Student: The target is a coiled-coil protein from Legionella.

Target sequence: MSVINIKPISEIYLRVRGELKLLKIALVKKDLKKIMRHRTTLHSLTTDFEISLKNNEKDLLIHYRIKEASKSLLMLVQSTLHTASHYLSMNLSCL

Starting nanobody sequence: QVQLVESGGGLVQPGRSLRLSCAASGYDISSKVAAWYRQAPGKQRELVASIWISGLTIYADSVKGRFTISRDNGKNTVYLQMNSLKPEDTAVYYCNVGGGEYWGQGTQVTVSS

Predicted structure:
Amino acid sequence: MSVINIKPISEIYLRVRGELKLLKIALVKKDLKKIMRHRTTLHSLTTDFEISLKNNEKDLLIHYRIKEASKSLLMLVQSTLHTASHYLSMNLSCL
Amino acid sequence: QVQLVESGGGLVQPGRSLRLSCAASGYDISSKVAAWYRQAPGKQRELVASIWISGLTIYADSVKGRFTISRDNGKNTVYLQMNSLKPEDTAVYYCNVGGGEYWGQGTQVTVSS
Repeated sequence: MSVINIKPISEIYLRVRGELKLLKIALVKKDLKKIMRHRTTLHSLTTDFEISLKNNEKDLLIHYRIKEASKSLLMLVQSTLHTASHYLSMNLSCL
Repeated sequence: QVQLVESGGGLVQPGRSLRLSCAASGYDISSKVAAWYRQAPGKQRELVASIWISGLTIYADSVKGRFTISRDNGKNTVYLQMNSLKPEDTAVYYCNVGGGEYWGQGTQVTVSS
């Protein structure tokens, strides 16, 4: 199995983590515009990450280690997206 | 054009089981995350279970071990098997896809003696 497949997954993983951090910061600051933007970007990056995981599922060693880190990351993404969606629902519907 | 239709709700006694179905049309149910949420009267909508394109499943602590989410890509349908039902599970259950992009109309589940 080629080392090239590991590198793209690592890059997408780090992008998801970075965007997750930005969304968490926007939520703390209650910055509605940034919450909307980062939620959209995080959803898109997470989709790309999921596709990359599926495309590399045949590499047993890569898949095992990436799968464990991925479960932890996706649990955080789901929790944060839920919080963001709830916040947007409460604040956008008041308009 | 996109439709999500929930079914399988009803009135059941505590300890019994129900299976909810969410049939999609105009949308490929396997292309993004699919989830079940529920909303009890006077409460906020909460995540019950989700299934991701990678095969990862996530459950609320209150249903873990009792509920199972699954997806049949051939039938373009997502399911929620609910075992050992409790009065606390009483709510309207909603199907959701695309991380909140599309929602069904909901199906009522009532667990009461």

All structures and binding outcomes here are computed predictions, not measurements.

The first step is K32D in the binder's CDR1, numbering each chain sequentially. What happens?

Tutor: The starting design has no reliable pose, so Lys32 has no contacts to describe. Predicted affinity rises, and this variant becomes the reference, the best design so far and the basis for further substitutions. Asp32 hydrogen-bonds to the target's His43 and rests against it. A short carboxylate probably suits that histidine better than a long, positive side chain.

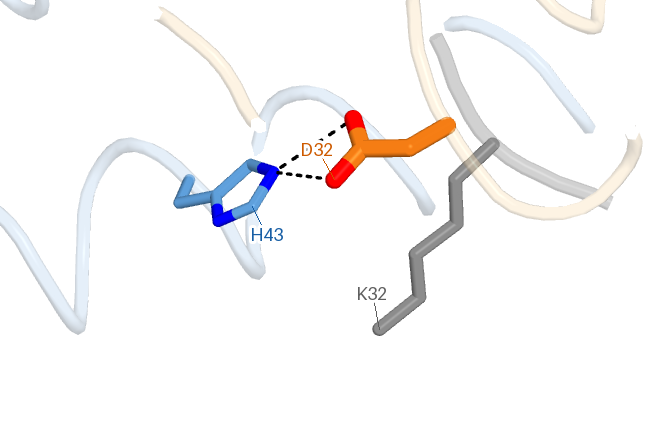
K32D beside target His43, with the old side chain gray, the new one orange and the target blue. These views use one predicted model apiece and draw its polar contacts as dashes; the text goes by what most predictions agree on, which may be fewer bonds.

Student: What about D32S+I58V?

Tutor: Asp32 holds target His43, while Ile58 in CDR2 lies against target Lys71, Leu74 and Met75. Computed binding goes down, and the pose becomes uncertain. Losing the carboxylate or trimming the nonpolar contact could each be responsible.

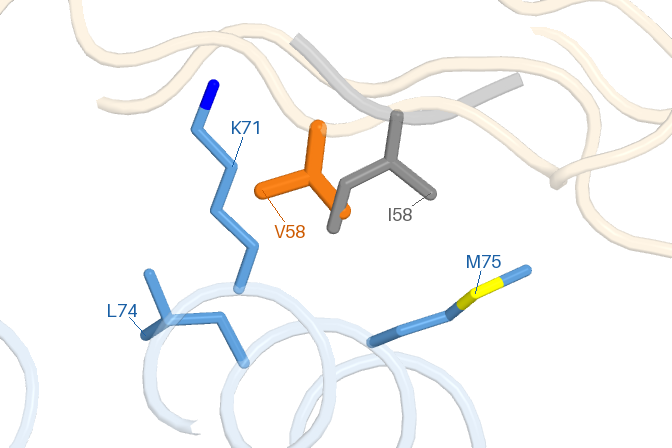
I58V with target Lys71, Leu74 and Met75.

Student: How does L56Y fare?

Tutor: Leu56 in CDR2 touches the target's Lys67 and Lys71. The variant is expected to be a weaker binder. It cannot be placed reliably, so contacts do not explain why tyrosine fares worse in this setting.

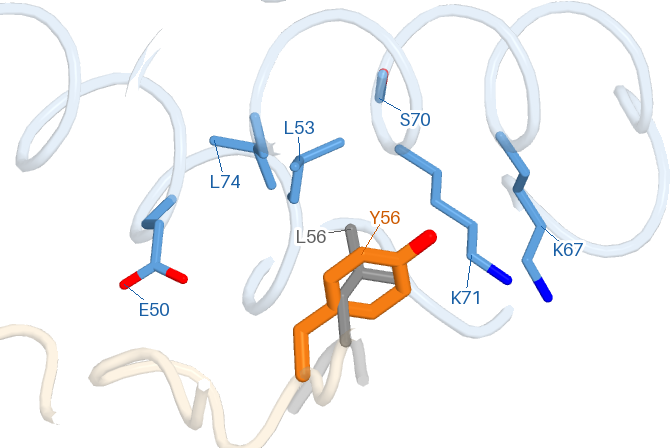
L56Y among target Glu50, Leu53, Lys67, Lys71 and Leu74.

Student: And D32G+A35R?

Tutor: Asp32 bonds to target His43, and Ala35, also in CDR1, only grazes target Gln78. The pair is predicted to be severely damaging, leaving no dependable pose. Glycine gives up the side-chain hydrogen bond, and arginine may be too large for the space, but their effects cannot be separated.

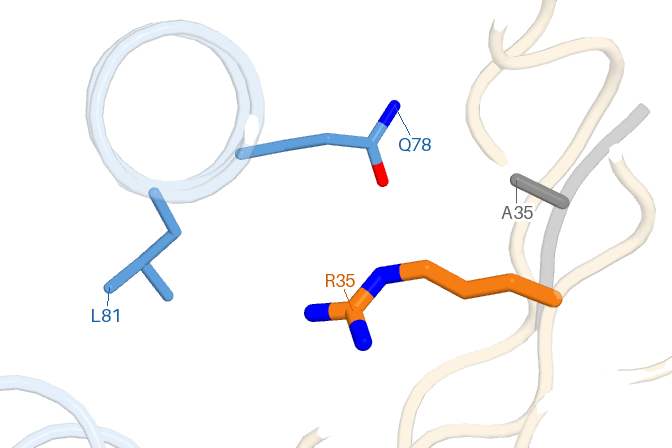
A35R near target Gln78 and Leu81.

Student: What does I53P+I58A do?

Tutor: The binder's Ile53 touches target Glu50 and hydrogen-bonds to it through the backbone, while Ile58 meets target Lys71, Leu74 and Met75. Predicted affinity falls, and the placement is unclear. Proline has no backbone NH to donate and alanine offers little packing surface, so either might contribute.

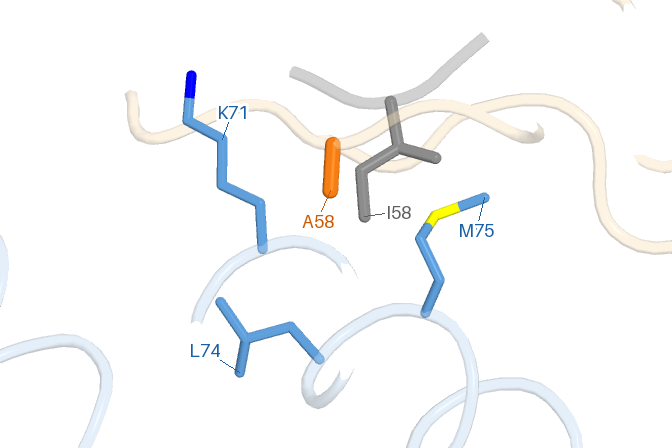
I58A facing target Lys71, Leu74 and Met75.

Student: What comes of S54N?

Tutor: Ser54 in CDR2 sits against the target's Glu50 and Leu53. Computed binding goes down sharply. No clear pose emerges, but the larger amide plausibly crowds a spot where the loop runs close to the helix.

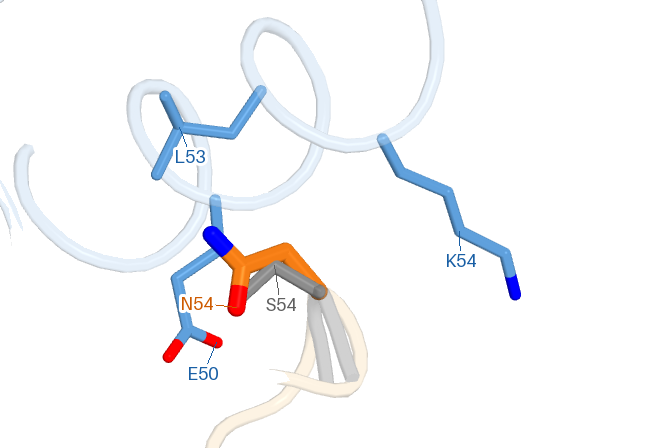
S54N overlaid on the earlier design's pose, with target Glu50, Leu53 and Lys54.

Student: How about W52F+G99L?

Tutor: Trp52 in CDR2 contacts target Glu50, Leu74 and Gln78, and Gly99 in CDR3 makes a backbone hydrogen bond to target Arg39. The pair is predicted to be advantageous, and both substitutions join the reference. Phe52 keeps the same partners, while Leu99 trades the Arg39 bond for packing against target His43, Gln78 and Leu81. That added surface is a plausible reason, though the smaller ring could matter too.

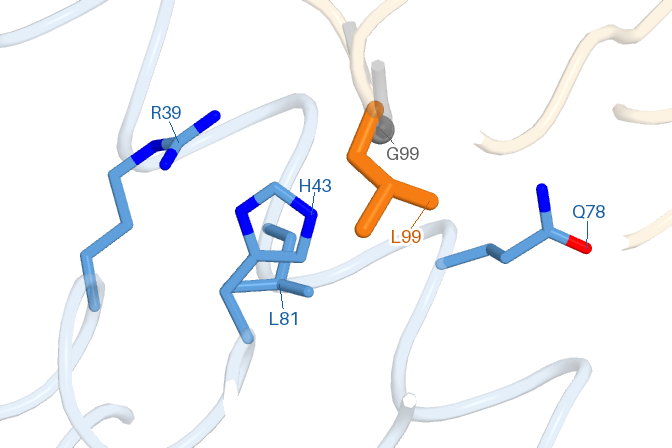
G99L with target Arg39, His43, Gln78 and Leu81.

Student: What happens with S54G?

Tutor: In the new reference, Ser54 touches target Glu50 and hydrogen-bonds to it through both backbone and side chain. Predicted affinity falls steeply, with no settled pose. Glycine removes the hydroxyl and may loosen the loop, so being small is apparently not enough.

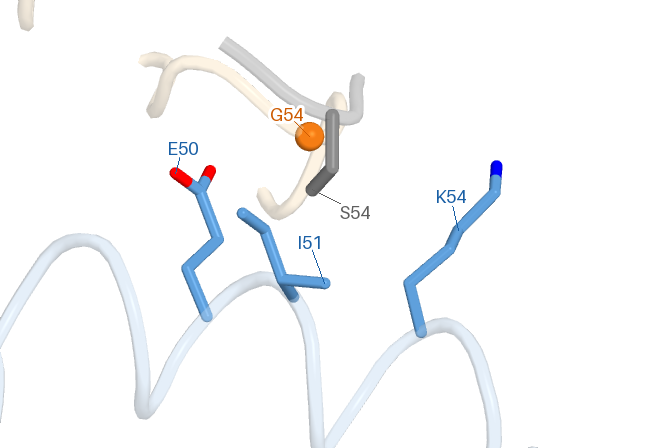
S54G beside target Glu50, Ile51 and Lys54.

Student: And S50D?

Tutor: The binder's Ser50, in CDR2, hydrogen-bonds to target Gln78. This variant is expected to be a much weaker binder, and its position on the target is unresolved. Aspartate may pay a heavy price for burying a charge where a neutral hydroxyl sat.

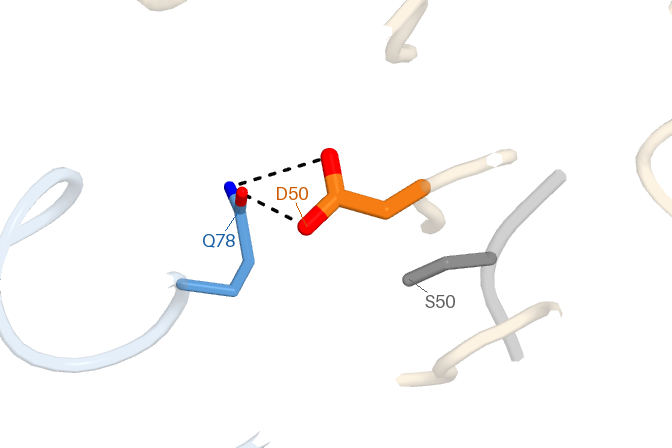
S50D next to target Gln78.

Student: Where does F52Y+L99G lead?

Tutor: Phe52 lies against target Glu50, Leu74 and Gln78, and Leu99 against target His43, Gln78 and Leu81. Computed binding goes down a long way, without a trustworthy pose. The added hydroxyl, the lost leucine side chain or both could be the cause.

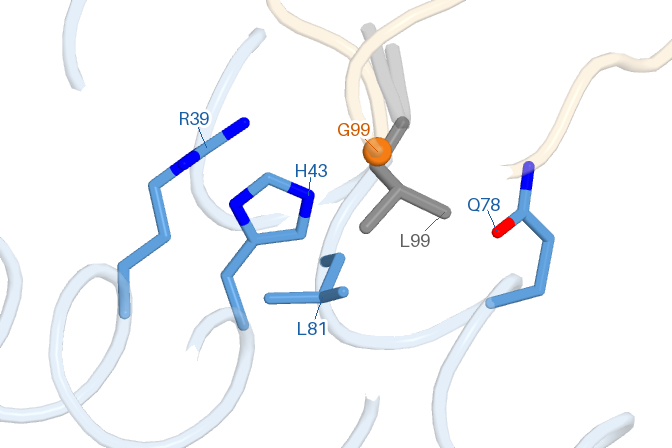
L99G among target Arg39, His43, Gln78 and Leu81.

Student: What does L56Y do on the current reference?

Tutor: Here Leu56 touches just the target's Lys71. Predicted affinity rises greatly, and Tyr56 enters the reference. Its ring packs against target Leu53, Lys54 and Leu74. Elsewhere, binder Asp61 gains a salt bridge to target Lys71 while nearing the like-charged Glu68, and binder Ile58 loses contact with target Met75.

The ring probably covers nonpolar surface that leucine did not reach. The same substitution is predicted to be damaging without W52F+G99L, so its value depends on the rest of the binder, perhaps through how the loop is seated.

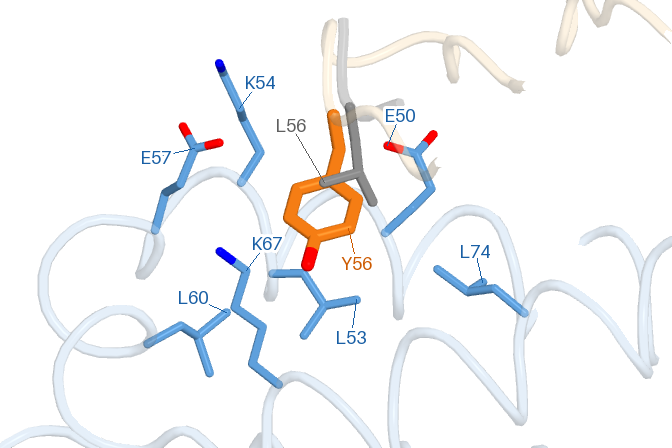
L56Y with target residues including Leu53, Lys54, Glu57 and Leu74.

Student: How does S54D turn out?

Tutor: Ser54 still bonds to target Glu50, and now also touches target Ile51 and Lys54. The substitution is predicted to be highly damaging, and no reliable pose remains. Aspartate cannot donate the hydroxyl's hydrogen bond, and its charge probably repels Glu50.

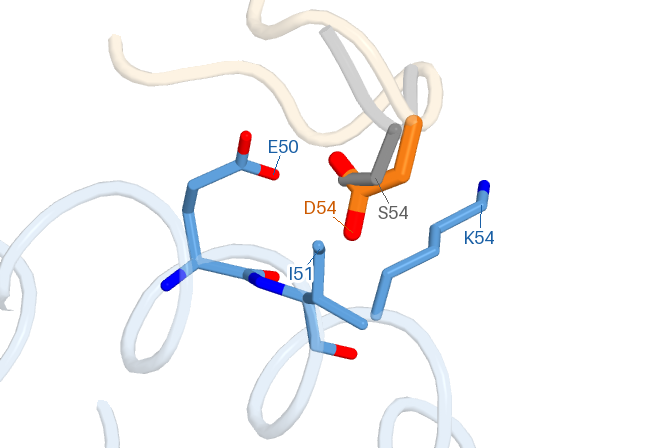
S54D superimposed on the earlier design's pose, near target Glu50, Ile51 and Lys54.

Student: What about G98S+L99T?

Tutor: Gly98 brushes target Arg39, and Leu99 rests on target His43 and Leu81. Predicted affinity falls heavily, leaving the placement uncertain. Threonine offers less nonpolar surface, and serine may restrict a bend that glycine allows, but neither is tested alone.

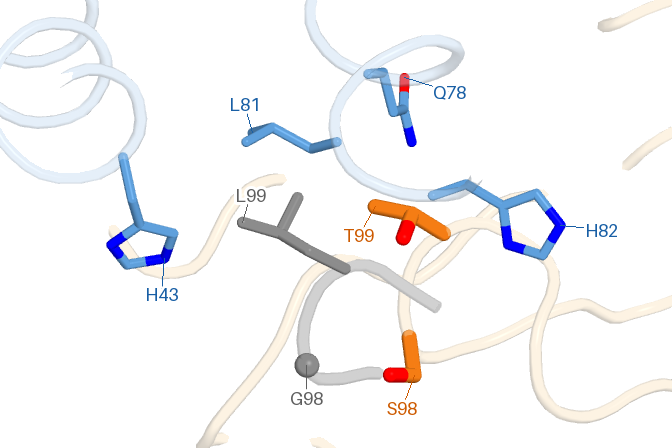
G98S+L99T with target His43, Gln78, Leu81 and His82.

Student: And F52I+I58V?

Tutor: Phe52 meets target Glu50, Leu74 and Gln78, while Ile58 meets target Lys71 and Leu74. The result is expected to be a far weaker binder, with no well-defined pose. Both side chains shrink around Leu74, which suggests that shape and reach matter as well as nonpolar character.

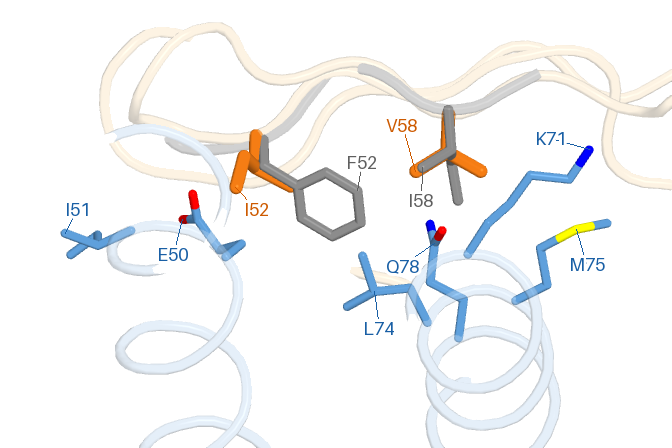
F52I+I58V laid over the earlier design's pose, with target Glu50, Lys71, Leu74 and Gln78.

Student: What does F52Y do by itself?

Tutor: Phe52 has those same target neighbours, Glu50, Leu74 and Gln78. Computed binding goes down drastically, and the binder cannot be placed with confidence. Tyrosine alone is therefore enough for a large predicted loss. Since the bigger tryptophan fits in an earlier reference, the likely trouble is a polar hydroxyl at the ring's tip lacking room or a partner.

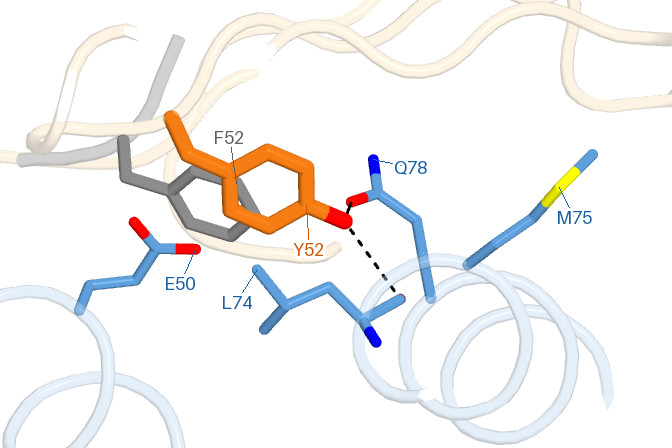
F52Y amid target Glu50, Leu74, Met75 and Gln78.

Student: What is the effect of S54A?

Tutor: Ser54 bonds to target Glu50 and nestles against target Ile51 and Lys54. Alanine is predicted to be very damaging, with no firm pose. It removes only the hydroxyl, so together with asparagine, glycine and aspartate it points to a need for a compact hydrogen-bond donor.

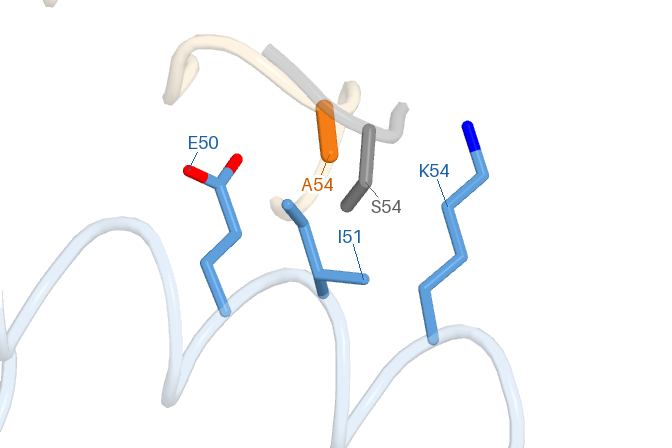
S54A alongside target Glu50, Ile51 and Lys54.

Student: How does G55D+Y56V compare?

Tutor: Gly55 makes only glancing contact with target Lys54, and Tyr56 covers target Leu53, Lys54 and Leu74. Predicted affinity falls sharply, and the pose shifts. Asp55 finds no lasting partner, and Val56 touches target Lys71 and Leu74. Binder Ile53 gains packing with target Thr47 and Glu50, and binder Ile58 with Met75, but binder Leu47 leaves Met75 and Ser54 leaves target Ile51 and Lys54. Losing the ring may drive this, though aspartate could contribute.

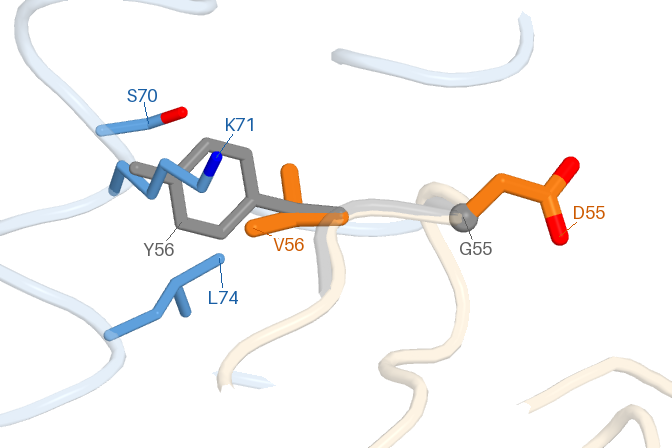
G55D+Y56V with the old binder overlaid on the new pose, near target Ser70, Lys71 and Leu74.

Student: What follows from G55K+L99I?

Tutor: Gly55 skims target Lys54, and Leu99 contacts target His43 and Leu81. The pair is predicted to be tolerated, with essentially no change, so the reference stays as it is. Lys55 hardly engages Lys54, while Ile99 keeps leucine's partners and adds backbone hydrogen bonds to target Arg39 and Ser85. Isoleucine seems a fair stand-in, although opposing effects could be cancelling.

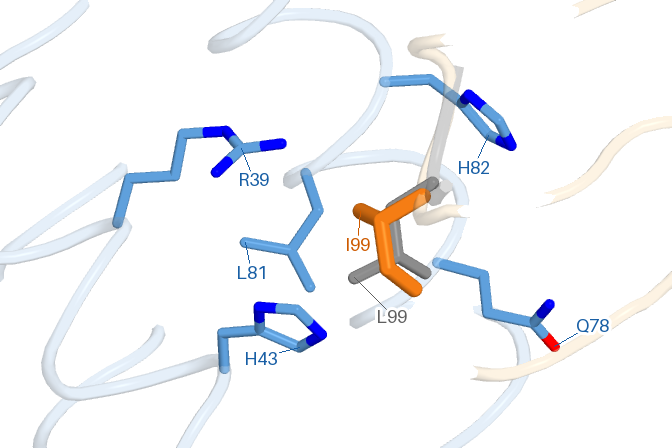
L99I with target Arg39, His43, Gln78, Leu81 and His82.

Student: And Y59N+L99Y?

Tutor: Tyr59 in CDR2 makes a backbone hydrogen bond to target Lys71, and Leu99 sits on target His43 and Leu81. Computed binding goes up, making this the reference. Asn59 retains the backbone bond, while Tyr99 packs against target His43, Gln78 and Leu81 and bonds through its backbone to Ser85. The broad ring may fill this patch better, but the gain belongs to the pair.

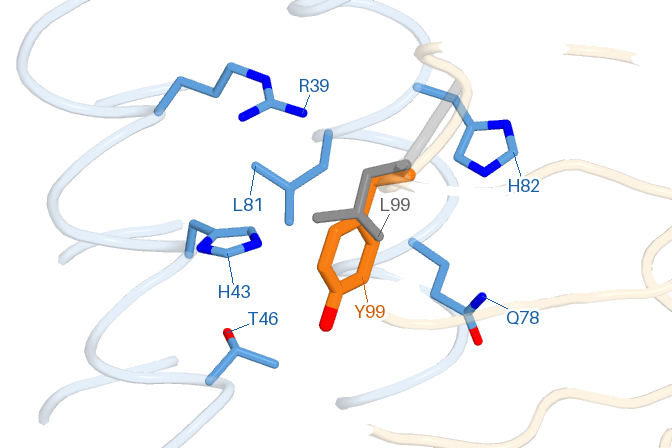
L99Y among target residues including His43, Gln78, Leu81 and His82.

Student: Which design comes out best overall?

Tutor: That last reference, carrying K32D+W52F+L56Y+Y59N+G99Y. It is expected to be a much stronger binder than the start, and its interface is modelled with confidence.

Final sequence: QVQLVESGGGLVQPGRSLRLSCAASGYDISSDVAAWYRQAPGKQRELVASIFISGYTINADSVKGRFTISRDNGKNTVYLQMNSLKPEDTAVYYCNVGYGEYWGQGTQVTVSS

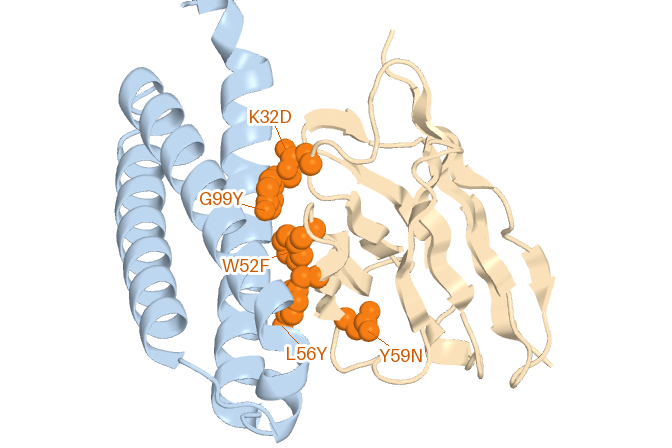
The final complex, with the target pale blue, the binder pale orange and side chains that differ from the start as orange spheres.

Student: So what does this target want from a binder?

Tutor: The predictions favor a closely fitted CDR2. Small, neutral hydroxyls at binder Ser50 and Ser54 bond to target Gln78 and Glu50 respectively, and the loop's backbone also holds Glu50. The binder's aromatic Phe52 and Tyr56 and branched Ile58 gather around target Leu74, with Tyr56 extending to Leu53, Lys54 and Glu57.

Around target His43, they favor binder Asp32 as a hydrogen-bond partner and a large nonpolar or aromatic residue at 99 that also reaches target Leu81, though position 99 only ever changes in pairs. The framework adds modelled contacts that no step probes: Tyr37 and Trp103 with target His82, Leu47 with target Met75, and Asp61 with target Lys71.

The predictions argue against replacing binder Ser54, putting aspartate at 50 or adding a hydroxyl to Phe52. Paired steps also caution, less decisively, against losing Asp32, shrinking 56, 58 or 99, and introducing Arg35, Ile52, Pro53, Asp55 or Ser98. Tyr56 is favored only once W52F+G99L has reshaped the binder, so a rejected substitution can deserve another look when its surroundings change.